# Editing a minibinder against a Pirellulaceae cation transporter

Target sequence, possibly a single domain of the transporter: MSTIVKRTSYVSISAALLIALLASSQSHAETKSRVTTTITVGEMCGGCVKQIIARFDKVKEVAKIHCDIQTKSVVLYPAKNIRLSPAKLWETMESIGKHPLKLVGPDGTFTSKPKKN

Starting minibinder, 93 residues: SLEAQIDLFFYYFKKKFQSEKALKYLYKLEKLFKKALRKKSFKTYKKAVKRYKKVRKYFKKNAYDEYDEIQAKKYLFVAKVLLYELYFYIKNN

The two are predicted to dock like this:
Amino acid sequence: MSTIVKRTSYVSISAALLIALLASSQSHAETKSRVTTTITVGEMCGGCVKQIIARFDKVKEVAKIHCDIQTKSVVLYPAKNIRLSPAKLWETMESIGKHPLKLVGPDGTFTSKPKKN
Amino acid sequence: SLEAQIDLFFYYFKKKFQSEKALKYLYKLEKLFKKALRKKSFKTYKKAVKRYKKVRKYFKKNAYDEYDEIQAKKYLFVAKVLLYELYFYIKNN
Repeated sequence: MSTIVKRTSYVSISAALLIALLASSQSHAETKSRVTTTITVGEMCGGCVKQIIARFDKVKEVAKIHCDIQTKSVVLYPAKNIRLSPAKLWETMESIGKHPLKLVGPDGTFTSKPKKN
Repeated sequence: SLEAQIDLFFYYFKKKFQSEKALKYLYKLEKLFKKALRKKSFKTYKKAVKRYKKVRKYFKKNAYDEYDEIQAKKYLFVAKVLLYELYFYIKNN
């Protein structure tokens, strides 16, 4: 315990190492297959991410969201025992002016607005 | 530098946990870390510690699944290490 107090430089180096380890694990390989829906858009920026996150926070069927600027994608994780509707998710993106190019989920792949059933 | 480490750490934390509520907690915590650093203030440092405990409690209650629980613990541990570095920075400067 007391030796930690005298090693300010070590703690600083340790934090940098730990942050680098967090960064290297960011390649999250969450499967897109069984339950998640991935929507790809033509444009993704910090402002776009903020809008998308805020809008889907209001959607109770979506329990978790992940936007990636580099891949221009939004991954949507359903709440427990929920199957996300492709049509509703597509409509939600359009409601904030984000036009999906592609939607991939458990009900298939869509390159145009899915039909409501 | 410590400021760069704080900036980079919160960039990755906010990138990992993107719910609106999680982001609100993280933005407030980041502000307090940076203010304590800038002001070299134990008063502000104590506010950052109090906010850290609230953030920890939030992530403990609201993990999406076991993977997210483990990930949140990792990020919270690094935040704790940064608080320790921040304490000694203020003490020694």

The site had two parts. One was a hydrophobic target helix carrying Ala15, Leu18 and Leu22, met by binder helices 1 and 4. The other combined the target's strand residues Ala63 to Cys67, Tyr77 and Pro78 with a helix bearing Ile53 and Asp57, and faced the binder's loops and nearby helical residues.

All structures and effects on binding were predicted by computer, and none was measured. Each variant was compared with the parent sequence, meaning the best design up to that point.

## The binder loops and helix 4

Y64K/Y75F ranked far worse than the starting design. Binder loop residue Tyr64 had rested against target Ala63, Lys64 and Tyr77 and hydrogen-bonded to the Pro78 backbone, while binder Tyr75 touched target Leu22. The variant could not be placed reliably. Trading a ring for a positive charge beside target Lys64 may have hurt, although the lost hydroxyl at binder position 75 could also have mattered.

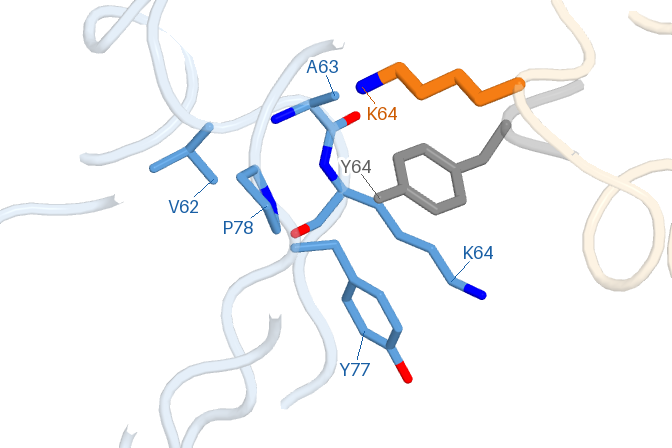
Y64K laid onto the parent's pose near target Ala63, Lys64, Tyr77 and Pro78, with the old side chain gray, the new one orange and target residues blue. Dashes in these pictures mark polar contacts in a single prediction; the text goes by what most predictions agree on, which may be fewer bonds.

Q18N/Y67W also came out far worse. The binder's Gln18 had reached from a loop to target Ile53, His66 and Cys67, hydrogen-bonding to the Cys67 backbone, whereas binder Tyr67 had no consistent partner. No dependable binding mode emerged. Asparagine keeps the amide but is one carbon shorter, so it may have fallen short of that backbone, though the bulky tryptophan was not ruled out.

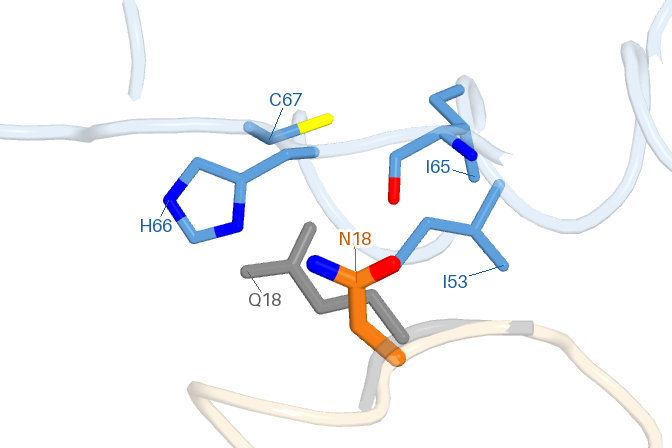
Q18N laid onto the parent's pose, with target Ile53, His66 and Cys67.

Y84F/E85N left the ranking about the same. On binder helix 4, Phe84 picked up a contact with target Val11. Binder Asn85 also touched Val11, but lost the glutamate's hydrogen bond to the target's Ser12 backbone. Either these changes offset each other or this edge contributed little.

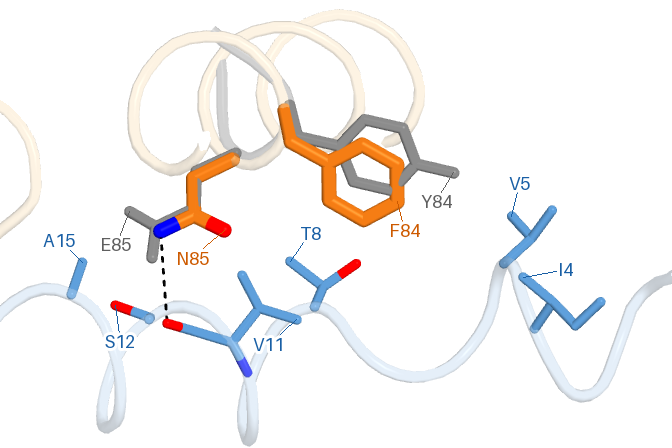
Y84F and E85N beside target Thr8, Val11, Ser12 and Ala15.

With Q18N/S19F, the design ranked far worse. Binder Ser19 had only grazed target Ile53, next to the much more involved binder Gln18, and the variant's position on the target was uncertain. Seeing this again with Q18N strengthened the case that glutamine's length mattered, but a large ring in the same loop could have been disruptive too.

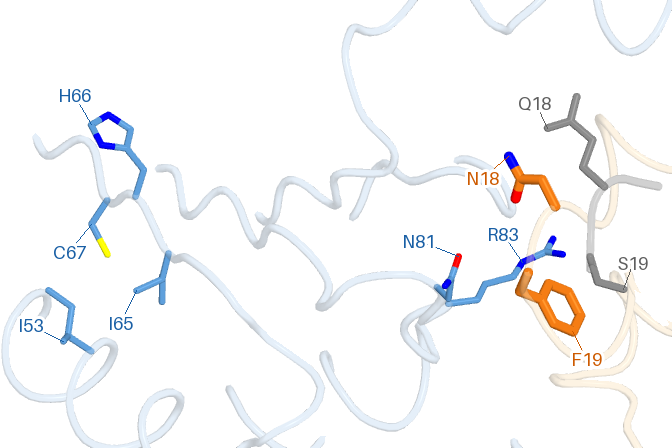
Q18N and S19F with target Ile53, His66 and Cys67.

Q18V/Y64R ranked far worse as well. Both binder loops had hydrogen-bonded to the target's backbone, at Cys67 and Pro78, and the edited binder found no convincing placement. Valine has no polar side-chain group, and arginine would bring positive charge toward target Lys64, so either edit could have been responsible.

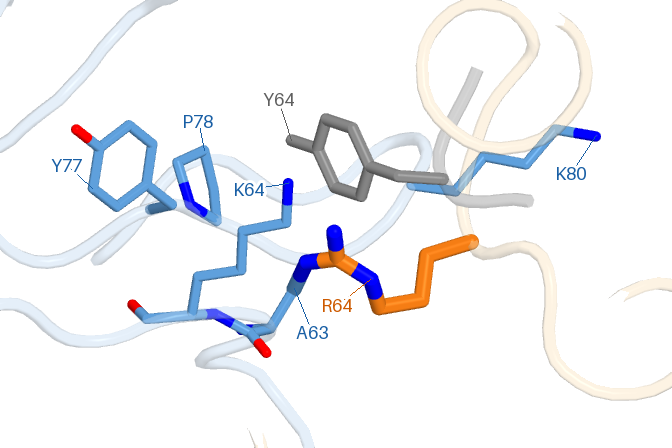
Y64R with target Ala63, Lys64, Tyr77 and Pro78.

## Helix 1 and the edges of the site

F9I/E85M ranked level with the parent sequence. In binder helix 1, Phe9 had touched target Ile19 and Leu22, and isoleucine kept only Leu22. Binder Met85 merely brushed target Ala15, giving up the contacts with Val11 and Ser12. Elsewhere, binder Tyr67 gained target Glu30 and binder Tyr12 lost target Ala23. An aromatic ring at position 9 appeared dispensable.

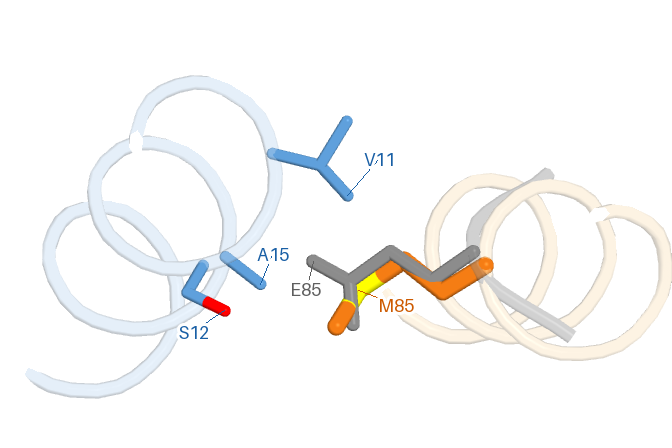
E85M near target Val11, Ser12 and Ala15.

The L8P/Q18K variant fared far worse. Binder Leu8 had lain against target Ile19, and binder Gln18 against Ile53, His66 and Cys67, but the new complex was too uncertain to interpret. Proline tends to break a helix, and lysine cannot accept a hydrogen bond as glutamine's amide can, so both edits were plausible causes.

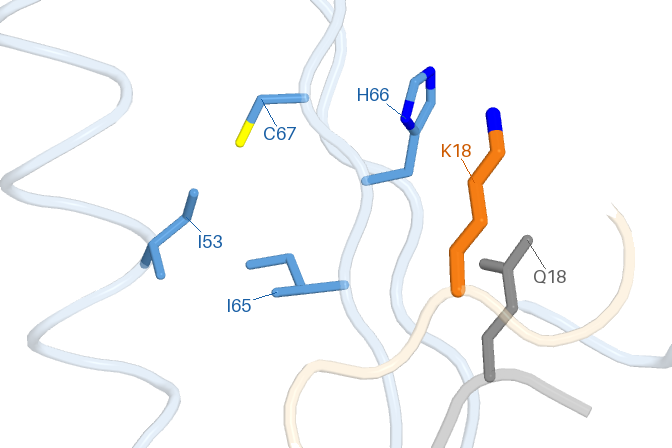
Q18K with target Ile53, His66 and Cys67.

Y67R/E85N made essentially no difference to the ranking. Binder Arg67 made only glancing contact with target Ala29 and Thr31, and binder Asn85 again kept target Val11 while losing Ser12. This suggested that the original glutamate's hydrogen bond was worth little. The starting design was still the parent sequence.

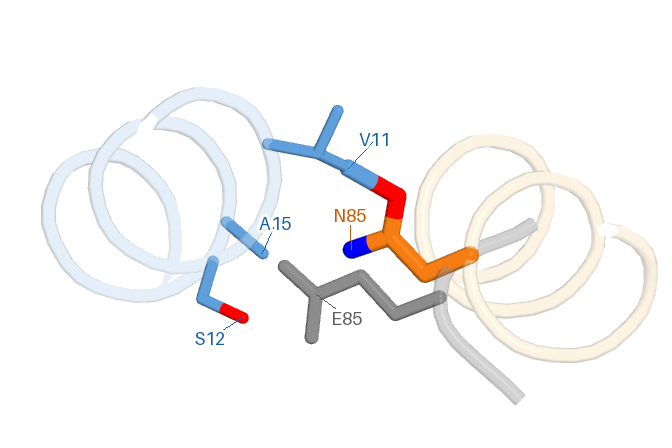
E85N beside target Val11, Ser12 and Ala15.

F9L/K16S ranked far better, and both edits were carried forward. Binder Leu9 kept target Leu22 and let go of Ile19, while binder Ser16 lost the lysine's faint contact with target His66. The whole binder shifted: its Gln5 moved from target Ile19 to Ala15, its Tyr12 reached target Leu22, and its Lys15 backbone hydrogen-bonded to target His66. Binder Glu85 lost its bond to the target's Ser12 backbone.

The smaller side chains may have let helix 1 settle more favorably across both parts of the site. Shrinking position 9 was probably not the whole explanation, since the isoleucine variant had brought no gain, and neither edit was tested alone.

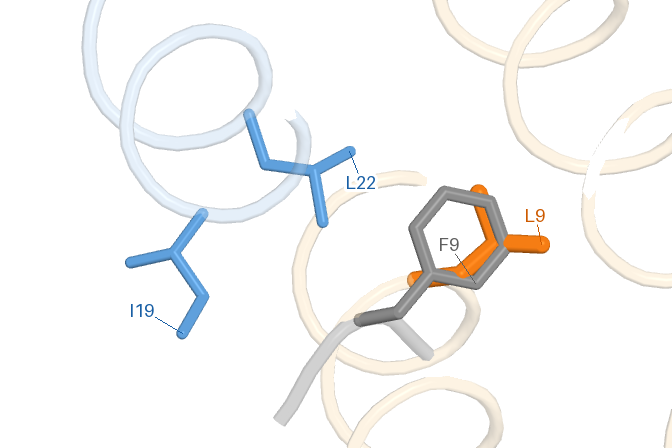
F9L with target Ile19 and Leu22.

## Around target Asp57, Lys64 and His28

E20V/E85H ranked better and became the new parent sequence. Glu20, on binder helix 2, had touched target Ala54 and Asp57 and made a backbone hydrogen bond to the latter, but it also held two negative charges close together. Valine stayed against Asp57 without that repulsion. Binder His85 exchanged a hydrogen bond to target Ser14 for a light touch on Tyr10. Charge relief seemed the likelier cause, given the earlier tolerance at position 85, but it was not isolated.

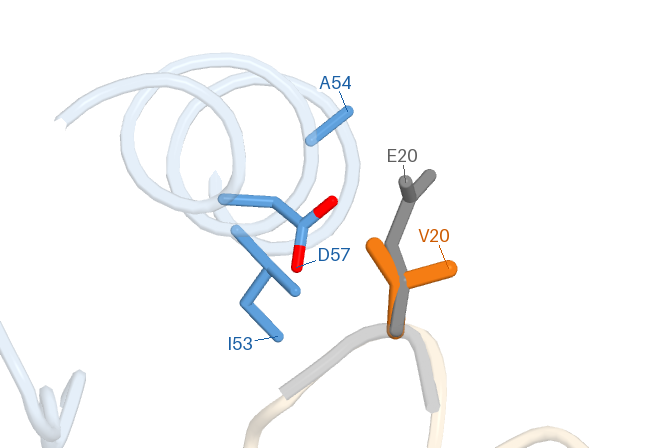
E20V beside target Ile53, Ala54 and Asp57.

Against this parent sequence, Y64V/Y67F ranked far worse. Binder Tyr64 had by now added target Arg34 to its partners, and binder Tyr67 leaned on target His28. The variant gave no trustworthy arrangement. Valine probably could not cover the tyrosine's broad footprint, which suggested that positive charge was not the only difficulty with earlier edits at position 64.

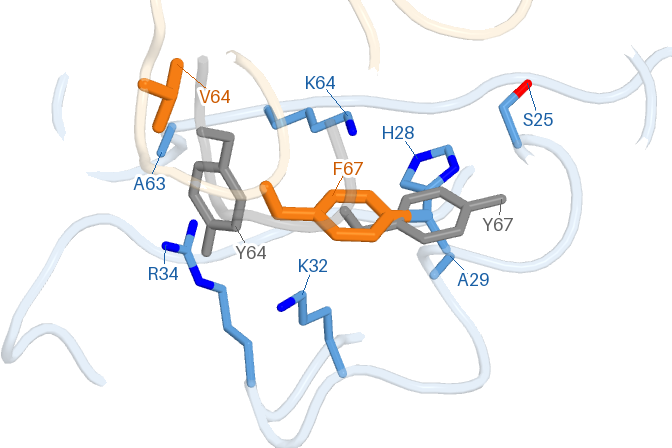
Y64V and Y67F with target His28, Arg34, Ala63 and Lys64.

V20F/F88Y likewise came out far worse. Binder Phe20 touched target Asp57 just as valine had, and binder position 88 had no lasting contact before or after. The contacts did not explain the drop. A large ring may have suited position 20 less well than a compact side chain, even though both were uncharged.

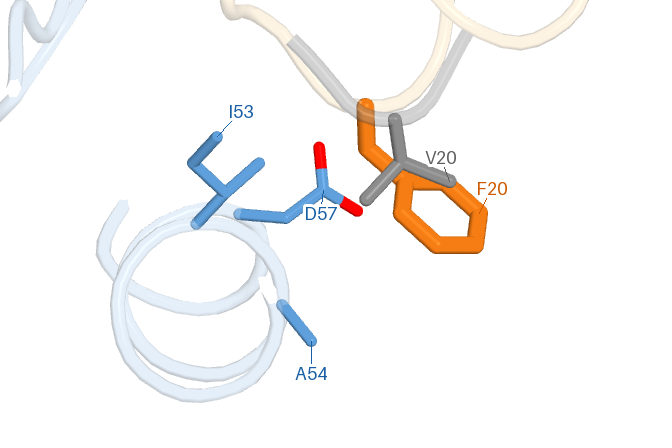
V20F near target Ile53, Ala54 and Asp57.

For Y67H/K74E, the ranking was about unchanged. Binder His67 hydrogen-bonded to the target's His28 backbone and touched Ala29. Binder Lys74 had bonded to target Ser24 and the Leu21 backbone, whereas glutamate bonded to Ser25. Binder Tyr12 and Tyr75 also gained target Gln26 and Ser25, respectively. Extra contacts along this polar stretch brought no net benefit, perhaps because they competed with water, and the edits were not kept.

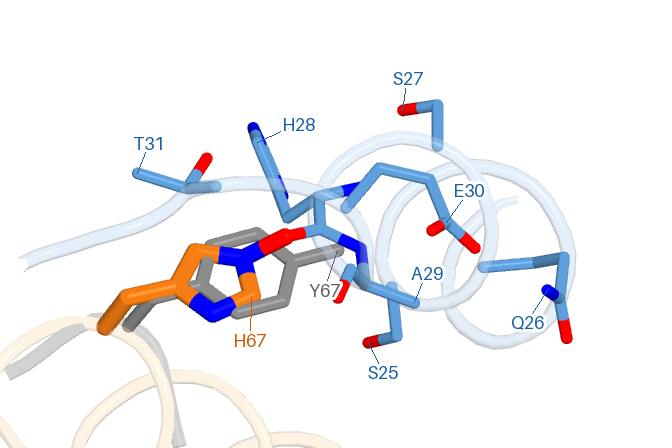
Y67H along the target segment from Ser25 to Thr31, including His28.

## The helical faces and their neighboring loops

Q5H/L23V ranked worse. Binder His5 kept target Ala15 and added Ser14, but on helix 2 the shorter Val23 no longer reached target Ile53. Binder Leu8 also lost target Leu22. The loss of hydrophobic contact in both parts of the site was a reasonable explanation.

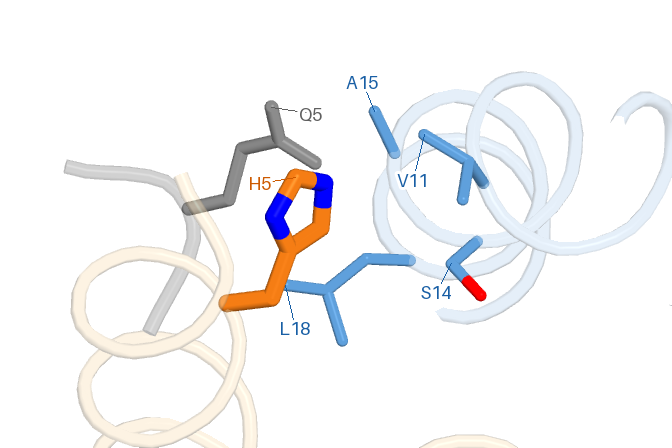
Q5H with target Val11, Ser14, Ala15 and Leu18.

D68E/Y84Q was far worse than the parent sequence. On binder helix 4, Glu68 preserved the aspartate's salt bridge to target Lys64, and Gln84 still met target Tyr10, so the contacts offered no clear reason. A longer acid might have formed the bridge less comfortably, or glutamine might have been a poor substitute for an aromatic ring against Tyr10.

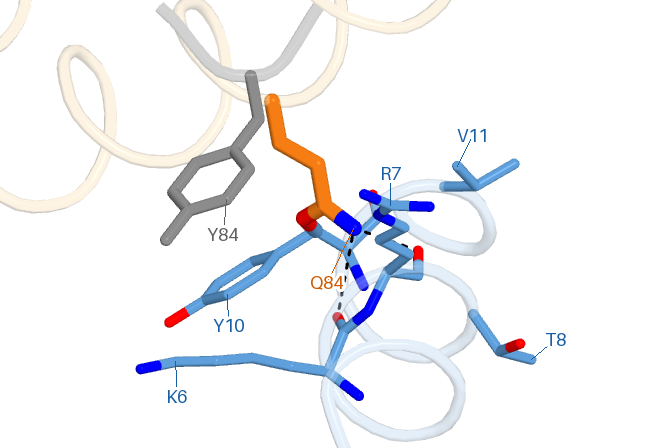
Y84Q beside target Arg7, Tyr10 and Val11.

Y64Q/Q71H also ranked far worse. Binder Gln64 made only a hydrogen bond to the target's Ala63 backbone in place of the tyrosine's broad contacts, and binder Asp68 lost its close fit against target Lys64. There were gains too: binder His71 bonded to the target's Ser25 backbone, binder Lys15 touched target His66, and binder Asp65 formed salt bridges with target Arg34 and Lys64. These mostly polar additions apparently could not replace the ring.

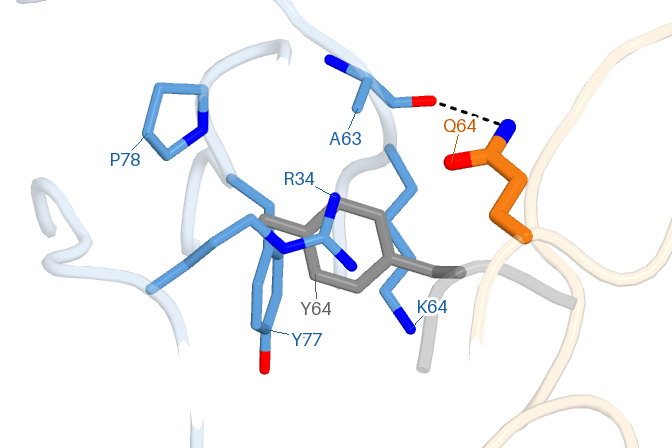
Y64Q with target Arg34, Ala63, Lys64, Tyr77 and Pro78.

S19G/V81L gave a worse ranking. Binder Gly19 skimmed target Ile53 as serine had, but binder Leu23 lost its contact with that residue. On binder helix 4, Leu81 met target Ile13 where valine had met Leu18. A more flexible loop or a poorer fit of the larger side chain could each have accounted for this.

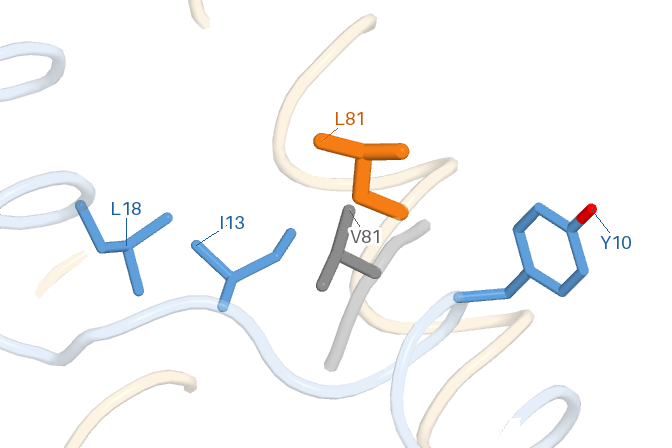
V81L with target Tyr10, Ile13 and Leu18.

K74W/F77W ranked about even with the parent sequence and was not carried forward. Binder Lys74 and Phe77 had both contacted target Leu21, with the lysine also bonding to Ser24, yet neither tryptophan engaged the target consistently. The binder shifted, and its Gln5 and Leu8 lost target Ala15 and Leu22, respectively. The contacts did not show why these losses cost so little.

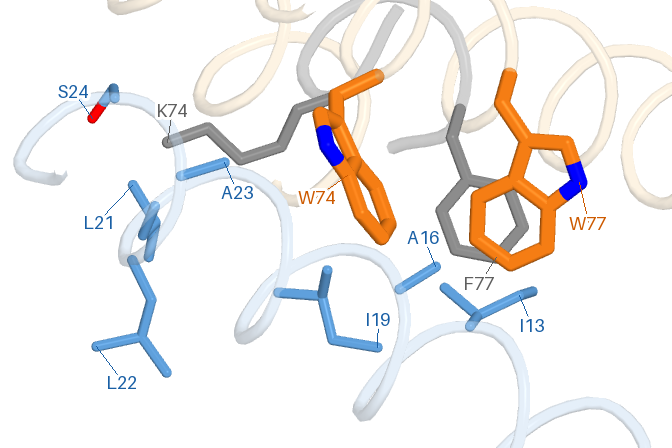
K74W and F77W near target Leu21, Leu22 and Ser24.

V20H/Y75F ranked far worse. Binder Val20 had sat against target Asp57 and binder Tyr75 against target Leu22, and the variant had no reliable placement. Both edits echoed earlier setbacks, one by putting a ring at position 20 and the other by removing the Tyr75 hydroxyl, so their effects could not be separated.

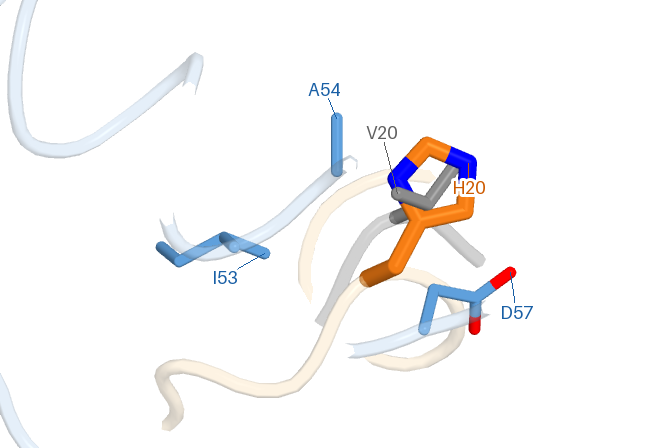
V20H beside target Ile53, Ala54 and Asp57.

## The whole interface

The best design carried F9L/K16S/E20V/E85H. It ranked far better than the start, and its interface was predicted with confidence.

Its sequence was: SLEAQIDLLFYYFKKSFQSVKALKYLYKLEKLFKKALRKKSFKTYKKAVKRYKKVRKYFKKNAYDEYDEIQAKKYLFVAKVLLYHLYFYIKNN

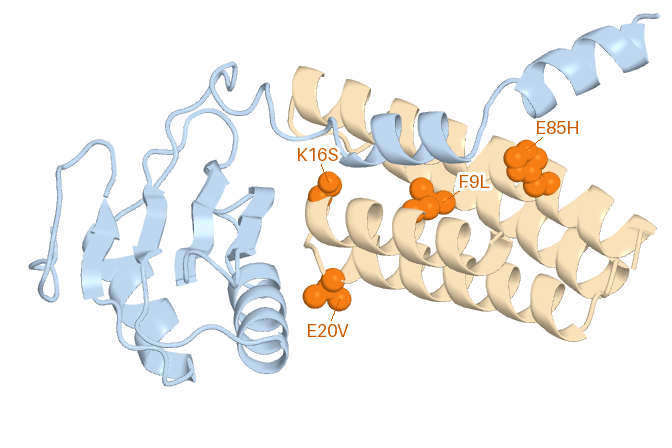
The final complex, with the target pale blue, the binder pale orange and the side chains changed by F9L/K16S/E20V/E85H as orange spheres.

At the target's strands, the predictions favored glutamine at binder position 18, hydrogen-bonding to target His66 and the Cys67 backbone, and tyrosine at binder position 64, spanning target Arg34, Ala63, Lys64 and Tyr77 and bonding to the Pro78 backbone. Every variant that replaced either ranked far worse, although each carried a second edit. Nearby, the favored binder had Asp68 paired with target Lys64, Leu23 long enough to reach target Ile53, and a compact, uncharged Val20 beside target Asp57.

Along the target helix, the predictions favored a hydrophobic face. Binder Leu8, Leu9, Tyr12 and Tyr75 surrounded target Leu22, binder Val78, Val81 and Leu82 covered target Leu18, and binder Tyr84 met target Tyr10. The largest gain came from Leu9 together with a small Ser16 on the binder's helix 1. Binder positions 67, 74, 77 and 85 each accepted quite different side chains in at least one variant.

For predicted binding, the binder changes to avoid were replacing Gln18 or Tyr64 and, less certainly, placing an acid or a ring at position 20, shortening Leu23, removing the Tyr75 hydroxyl or putting proline in helix 1. Extra polar contacts at the rim did not raise the ranking, so the predictions favored preserving both loop anchors and adjusting side-chain size and charge around them.